The target is a bacterial chorismate mutase: MTDDIKAKLGEYRDSIDNIDAALIYMLSERFKITEKVGLFKKEYDLPPADPSREQKQIERLRELAKSAKLDPDFSEKFINFVIEEVIRNHKKIRKG

The starting design is a 67-residue minibinder: MSIRERFIEKAKSFRRRIDEIIDEAEENGEDGEELIEKLEELDDEADEELIALIAEGAKELAEEDEQ

A model of the two together, with the target as the first chain:
Amino acid sequence: MTDDIKAKLGEYRDSIDNIDAALIYMLSERFKITEKVGLFKKEYDLPPADPSREQKQIERLRELAKSAKLDPDFSEKFINFVIEEVIRNHKKIRKG
Amino acid sequence: MSIRERFIEKAKSFRRRIDEIIDEAEENGEDGEELIEKLEELDDEADEELIALIAEGAKELAEEDEQ
């Protein structure tokens, strides 16, 4: 592997690391929002899951993914994973 | 400003907006459903920023590959 190829790989790794850092910070703040929602749902005796809202979130993000040229199936899998974690956290908040 | 810097600053602004929404609800005596709705609207904005970040990151990597 030439030194030019090694340098190019290093640039890709740095760019990926920066994107990953931004993703983690955004997810952290998103989970803080949903944590507050979970606390208020507990206070007002509302269920942790809201299938109607979850469906709207999925539909919205699939549309945004299409406009951004990102695979909408990937975007749906991504948000479903996040929603499942949010619901799990809301159930913990309700019991706790 | 880099992708990292722009989106980290956007993320930090959500922290302030959470506090503002809660403080305003307390001051105005808003009911719990109204408060939850506002927080869920902010959550929707965070989702939009996550998709934008992924899309911009993928575009930036593609441009680096073309060089």

The site is mostly helical. Binder helix 1 crosses the target's Y25, M26 and E29, while helix 2 runs from its F40, past the basic R30, R53 and R60, over a nonpolar patch around L23 and F78, to Y12. Nothing here has been assayed: the structures and all effects on binding are a model's predictions. Mutations are always in the binder, and each mutant is compared with the current lead, initially the starting design.

Q: Does L35->F with A55->M improve or worsen binding?

A: It is predicted to worsen it greatly. L35 rests on the target's F40, and A55 on its A68. Both replacements are larger and may crowd these spots, but the mutant cannot be placed reliably, and neither can be blamed alone.

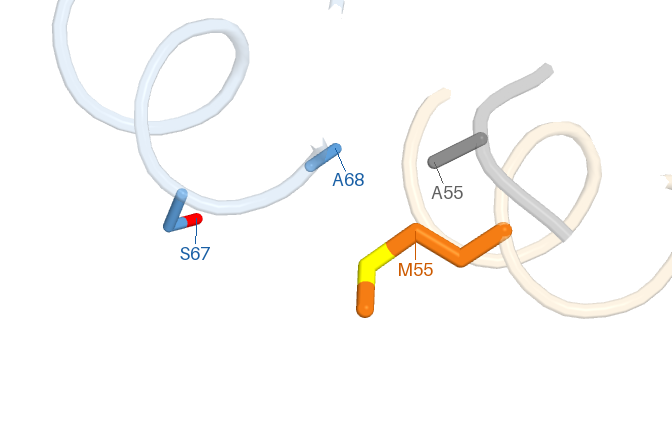
A55->M near target S67 and A68, with the old side chain gray, the new one orange and target residues blue. The close-ups each come from a single predicted structure, whose polar contacts are dashed; only those that persist from model to model count as bonds in the text.

Q: Is E40->F likely to hurt the interaction?

A: Yes, badly, by prediction. E40 forms a salt bridge and a hydrogen bond with the target's R53. Phenylalanine touches R53 and the target's V37 but makes neither bond, suggesting that charge pairing matters more here than nonpolar contact.

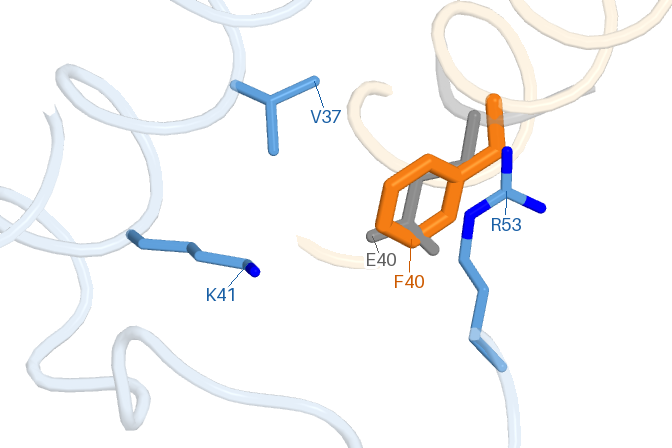
E40->F with target V37, K41 and R53.

Q: In which direction does I36->A push binding?

A: Downward, in the model. I36 lies against the target's F40 and K41, whereas alanine only grazes its L46. Contacts shift elsewhere too, but the likely cost is a side chain too short to cover F40.

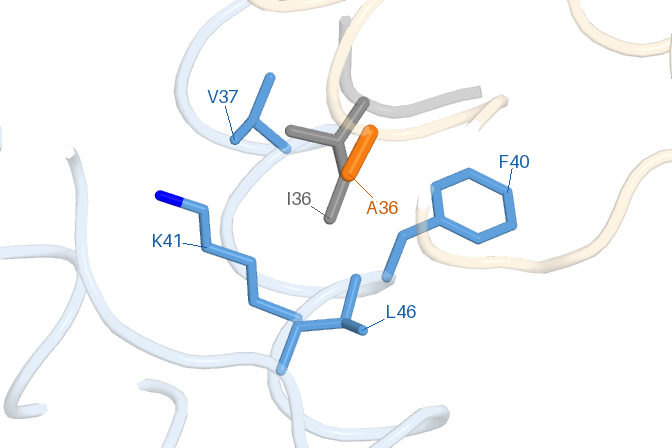
I36->A with target F40, K41 and L46.

Q: How would A11->H, L50->D and L61->W together change the interaction?

A: They are expected to weaken it sharply. A11 nestles against target Y25, M26 and E29, L50 against M26, L27 and F78, and the binder's L61 against I16 and I19. No dependable pose emerges. Burying aspartate among nonpolar groups is a plausible cause, though either new ring could also clash.

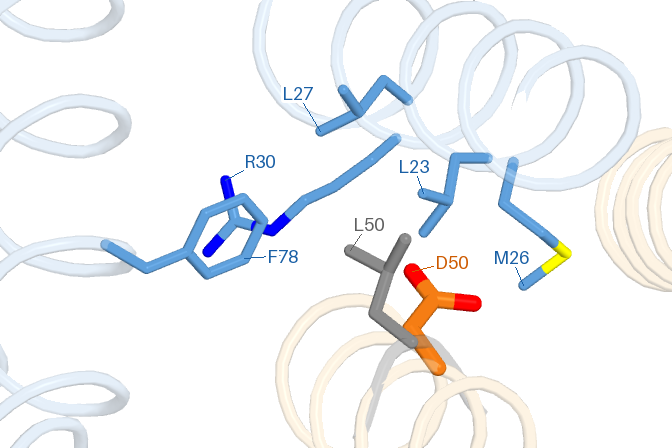
L50->D, laid onto the earlier design's pose, with target M26, L27 and F78.

Q: Is the mutant with A11->H and L42->F a poorer binder than the current lead?

A: Yes, far poorer in prediction, with no trustworthy placement. Rings replace the small alanine beside target Y25 and the leucine on target I33. Crowding is possible at either position, but A11->H is never tested alone.

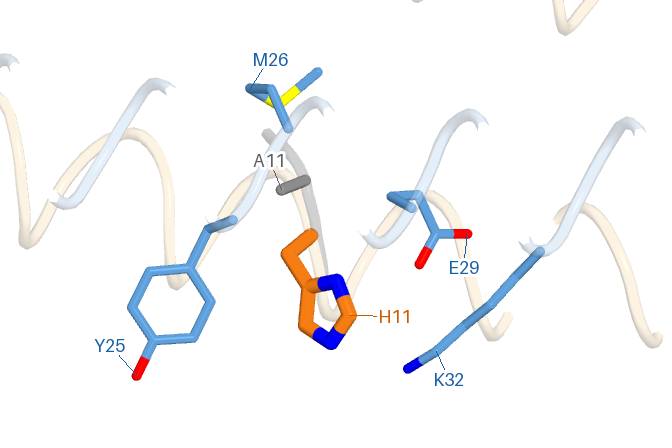
A11->H with target Y25, M26 and E29.

Q: Are L35->W, D47->K and E49->Y likely to make the binder stickier?

A: No, likely much less sticky, and the model finds no convincing pose. D47 pairs with the target's R30, which lysine could repel. The other mutations add bulk where the binder meets target F40 and M26, so the cause remains open.

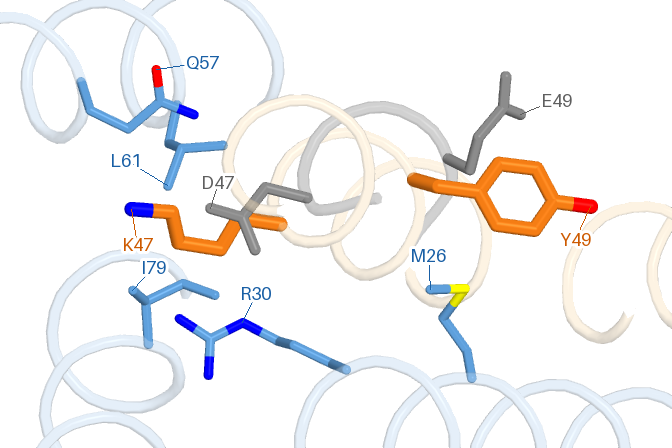
D47->K and E49->Y with target M26, R30 and Q57.

Q: Can you tell whether L53->F improves or worsens binding?

A: It worsens predicted binding severely. L53 fits against the target's A22 and L23, and this mutation alone leaves the pose uncertain. Phenylalanine is also nonpolar, so the trouble is probably its broad, rigid shape.

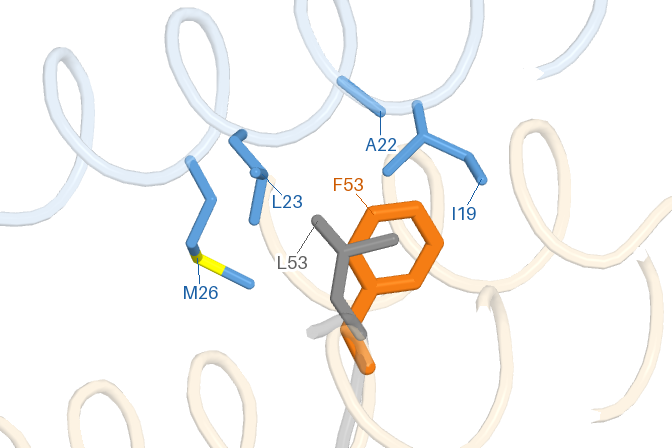
L53->F with target A22, L23 and M26.

Q: Should we expect I18->R to hurt the interaction?

A: No, it should actually help, and this mutant becomes the current lead. I18 touches the target's K32, I33 and K36. Arginine keeps K32 and I33 and adds a salt bridge to target E29. Its long stem and charged tip seem suited to this mixed surface.

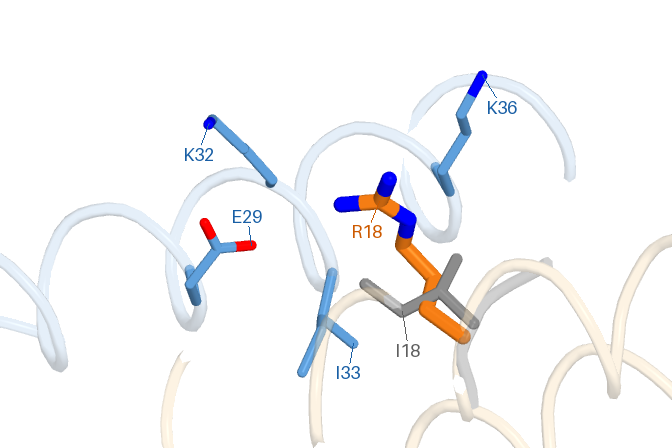
I18->R with target E29, K32, I33 and K36.

Q: Which way do G32->A and L53->H push binding?

A: Steeply downward in the prediction, which settles on no reliable pose. G32 only brushes target Y44, while L53 meets target A22 and L23. The result fits a poor tolerance for rings at position 53, although G32->A may contribute.

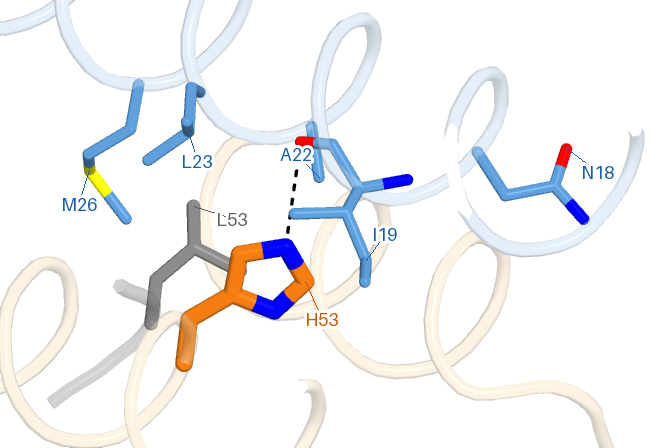
L53->H with target A22, L23 and M26.

Q: How would M1->S, A46->V and A58->Q change the interaction?

A: They are predicted to strengthen it, and all three enter the current lead. Position 1 stays clear of the target, valine keeps alanine's contact with target R30, and Q58 newly skims target K69 and L70. Elsewhere, the binder's E60 gains a hydrogen bond to target S15, while D43 loses its salt bridge to target R53. Valine may fill space better, but the contacts single out no cause.

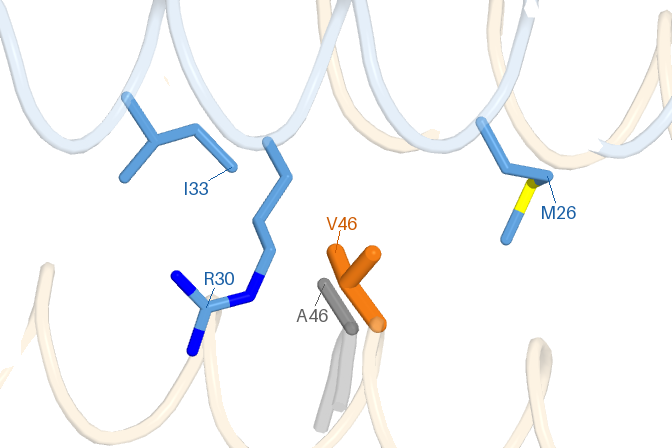
A46->V with target M26, R30 and I33.

Q: Do F7->W, A11->G and D47->E make a poorer binder than the current lead?

A: Yes, a far poorer one, as modelled. W7 sits more firmly on target A22 and M26, and E47 keeps the salt bridge to target R30 while adding one to R60. However, G11 loses target Y25, and the binder's L50 loses target F78. Glycine may also loosen the helix, so added contacts need not mean a better design.

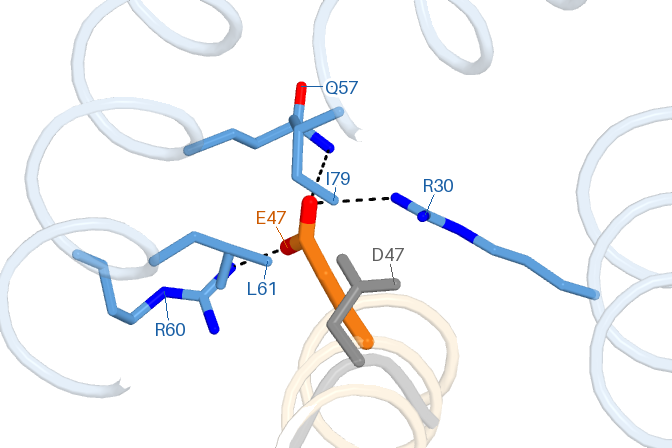
D47->E with target R30, Q57 and R60.

Q: Will I22->E, D43->W and L61->F make the binder stickier?

A: No, much less sticky is the prediction. E22 gains a salt bridge to target K36 but gives up F40. W43 extends aspartate's contacts with target R30 and I33 to T34 and V37, while F61 loses target I16 and scarcely reaches Y12. The lost nonpolar contacts may outweigh the gains.

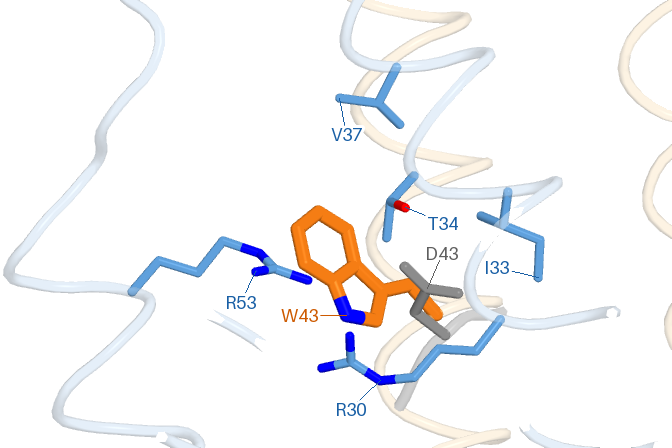
D43->W with target R30, I33, T34 and V37.

Q: Does D43->I with E64->Q improve or worsen binding?

A: It improves computed binding, and both mutations join the current lead. Isoleucine keeps target R30 and I33 and adds T34. Glutamine preserves the contact with target Y12 and the hydrogen bond to S15, while removing a negative charge near target E11. Snugger packing, less repulsion or both could explain the gain.

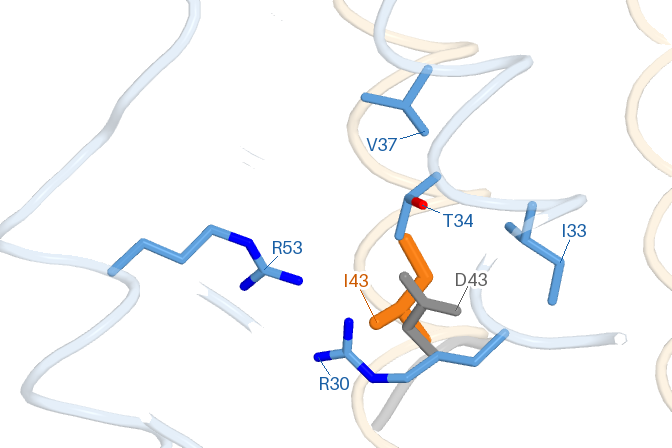
D43->I with target R30, I33 and T34.

Q: Is L61->K likely to harm the interaction?

A: Yes, it likely does. The binder's L61 covers target I16 and I19, but lysine makes no lasting contact. Binder Q64 and D65 also lose their hydrogen bonds to target S15 and Y12, suggesting that leucine anchors this end of the helix.

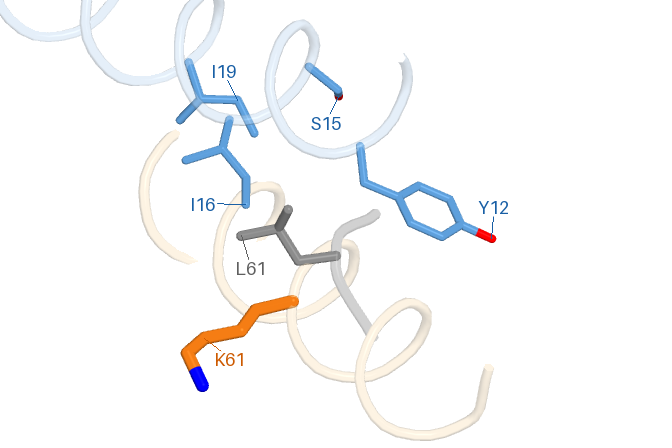
L61->K with target Y12, S15, I16 and I19.

Q: In which direction does L50->A move binding?

A: Downward, by prediction. Leucine reaches the target's M26, L27 and F78, whereas alanine just brushes L23 and M26. The shorter side chain probably leaves this nonpolar hollow underfilled.

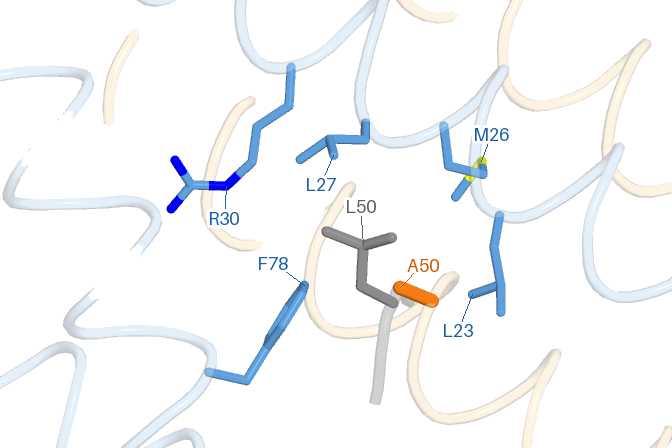
L50->A with target L23, M26, L27 and F78.

Q: What would F7->H, I22->L and G32->A do to the interaction?

A: They would weaken it, according to the model. H7 remains marginal near target A22 and M26, L22 keeps target K36 and F40, and A32 meets target Y44 more closely. The binder's I36 and E40 both lose target K41, but the contacts at the mutated positions do not explain the decline.

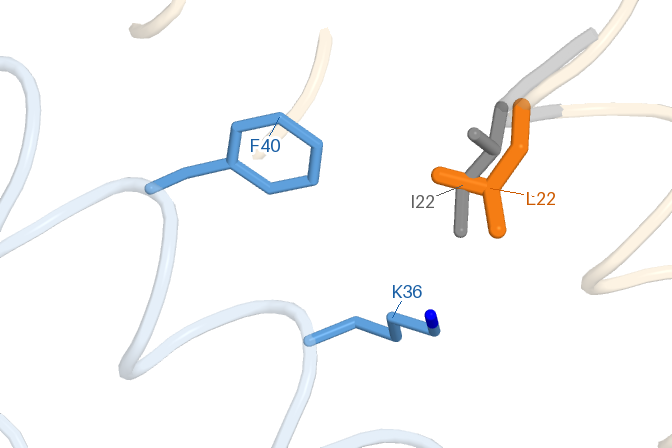
I22->L with target K36 and F40.

Q: Is the mutant with K10->M, D44->W and D47->N a poorer binder than the current lead?

A: Yes, it is predicted to be poorer. M10 settles onto target M26, and W44 reaches target I58, L61 and I79. Yet W44 forfeits the salt bridge to target R53, and N47 holds target R30 by a hydrogen bond in place of a salt bridge. Losing these charge pairs is a plausible cost.

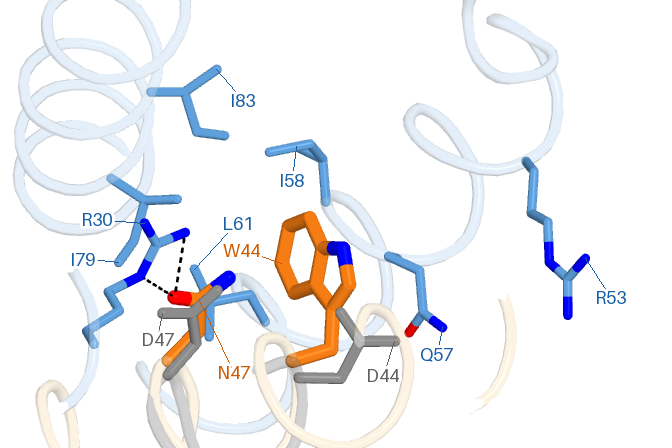
D44->W and D47->N with target R30, R53, I58 and I79.

The best design overall carries M1->S, I18->R, D43->I, A46->V, A58->Q and E64->Q. It has a confidently modelled interface and is predicted to bind far better than the start: SSIRERFIEKAKSFRRRRDEIIDEAEENGEDGEELIEKLEELIDEVDEELIALIAEGQKELAEQDEQ

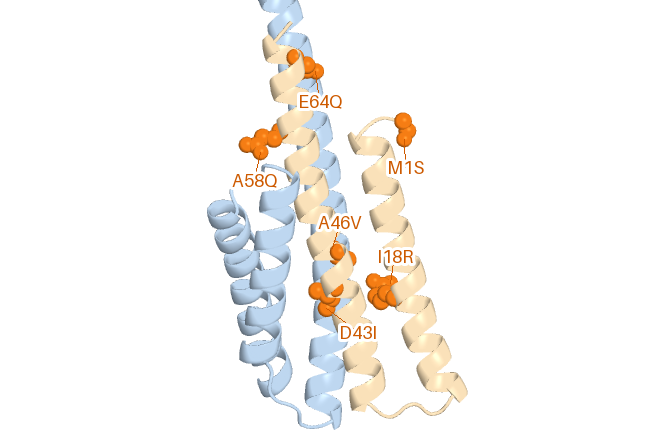
The whole final complex, with the target pale blue, the binder pale orange and side chains that differ from the start as orange spheres.

The predictions favor aliphatic side chains of the right size on this target's nonpolar patches: binder I36 on F40, L50 on M26, L27 and F78, L53 on A22 and L23, and L61 on I16 and I19. They also favor acids facing the target's arginines, most clearly binder E40 at R53. The case for binder D44 and D47 rests on combined mutations, as does that for keeping A11 small.

Arginine is favored at binder position 18, although its salt bridge to target E29 is absent from the final model. Branched I43 and V46 beside target R30, and neutral Q64 near target E11, appear helpful but are never tested singly. The predictions argue against rings at binder position 53, alanine at 36 or 50, lysine at 61, and trading an acid that pairs with target R53 for an aromatic side chain.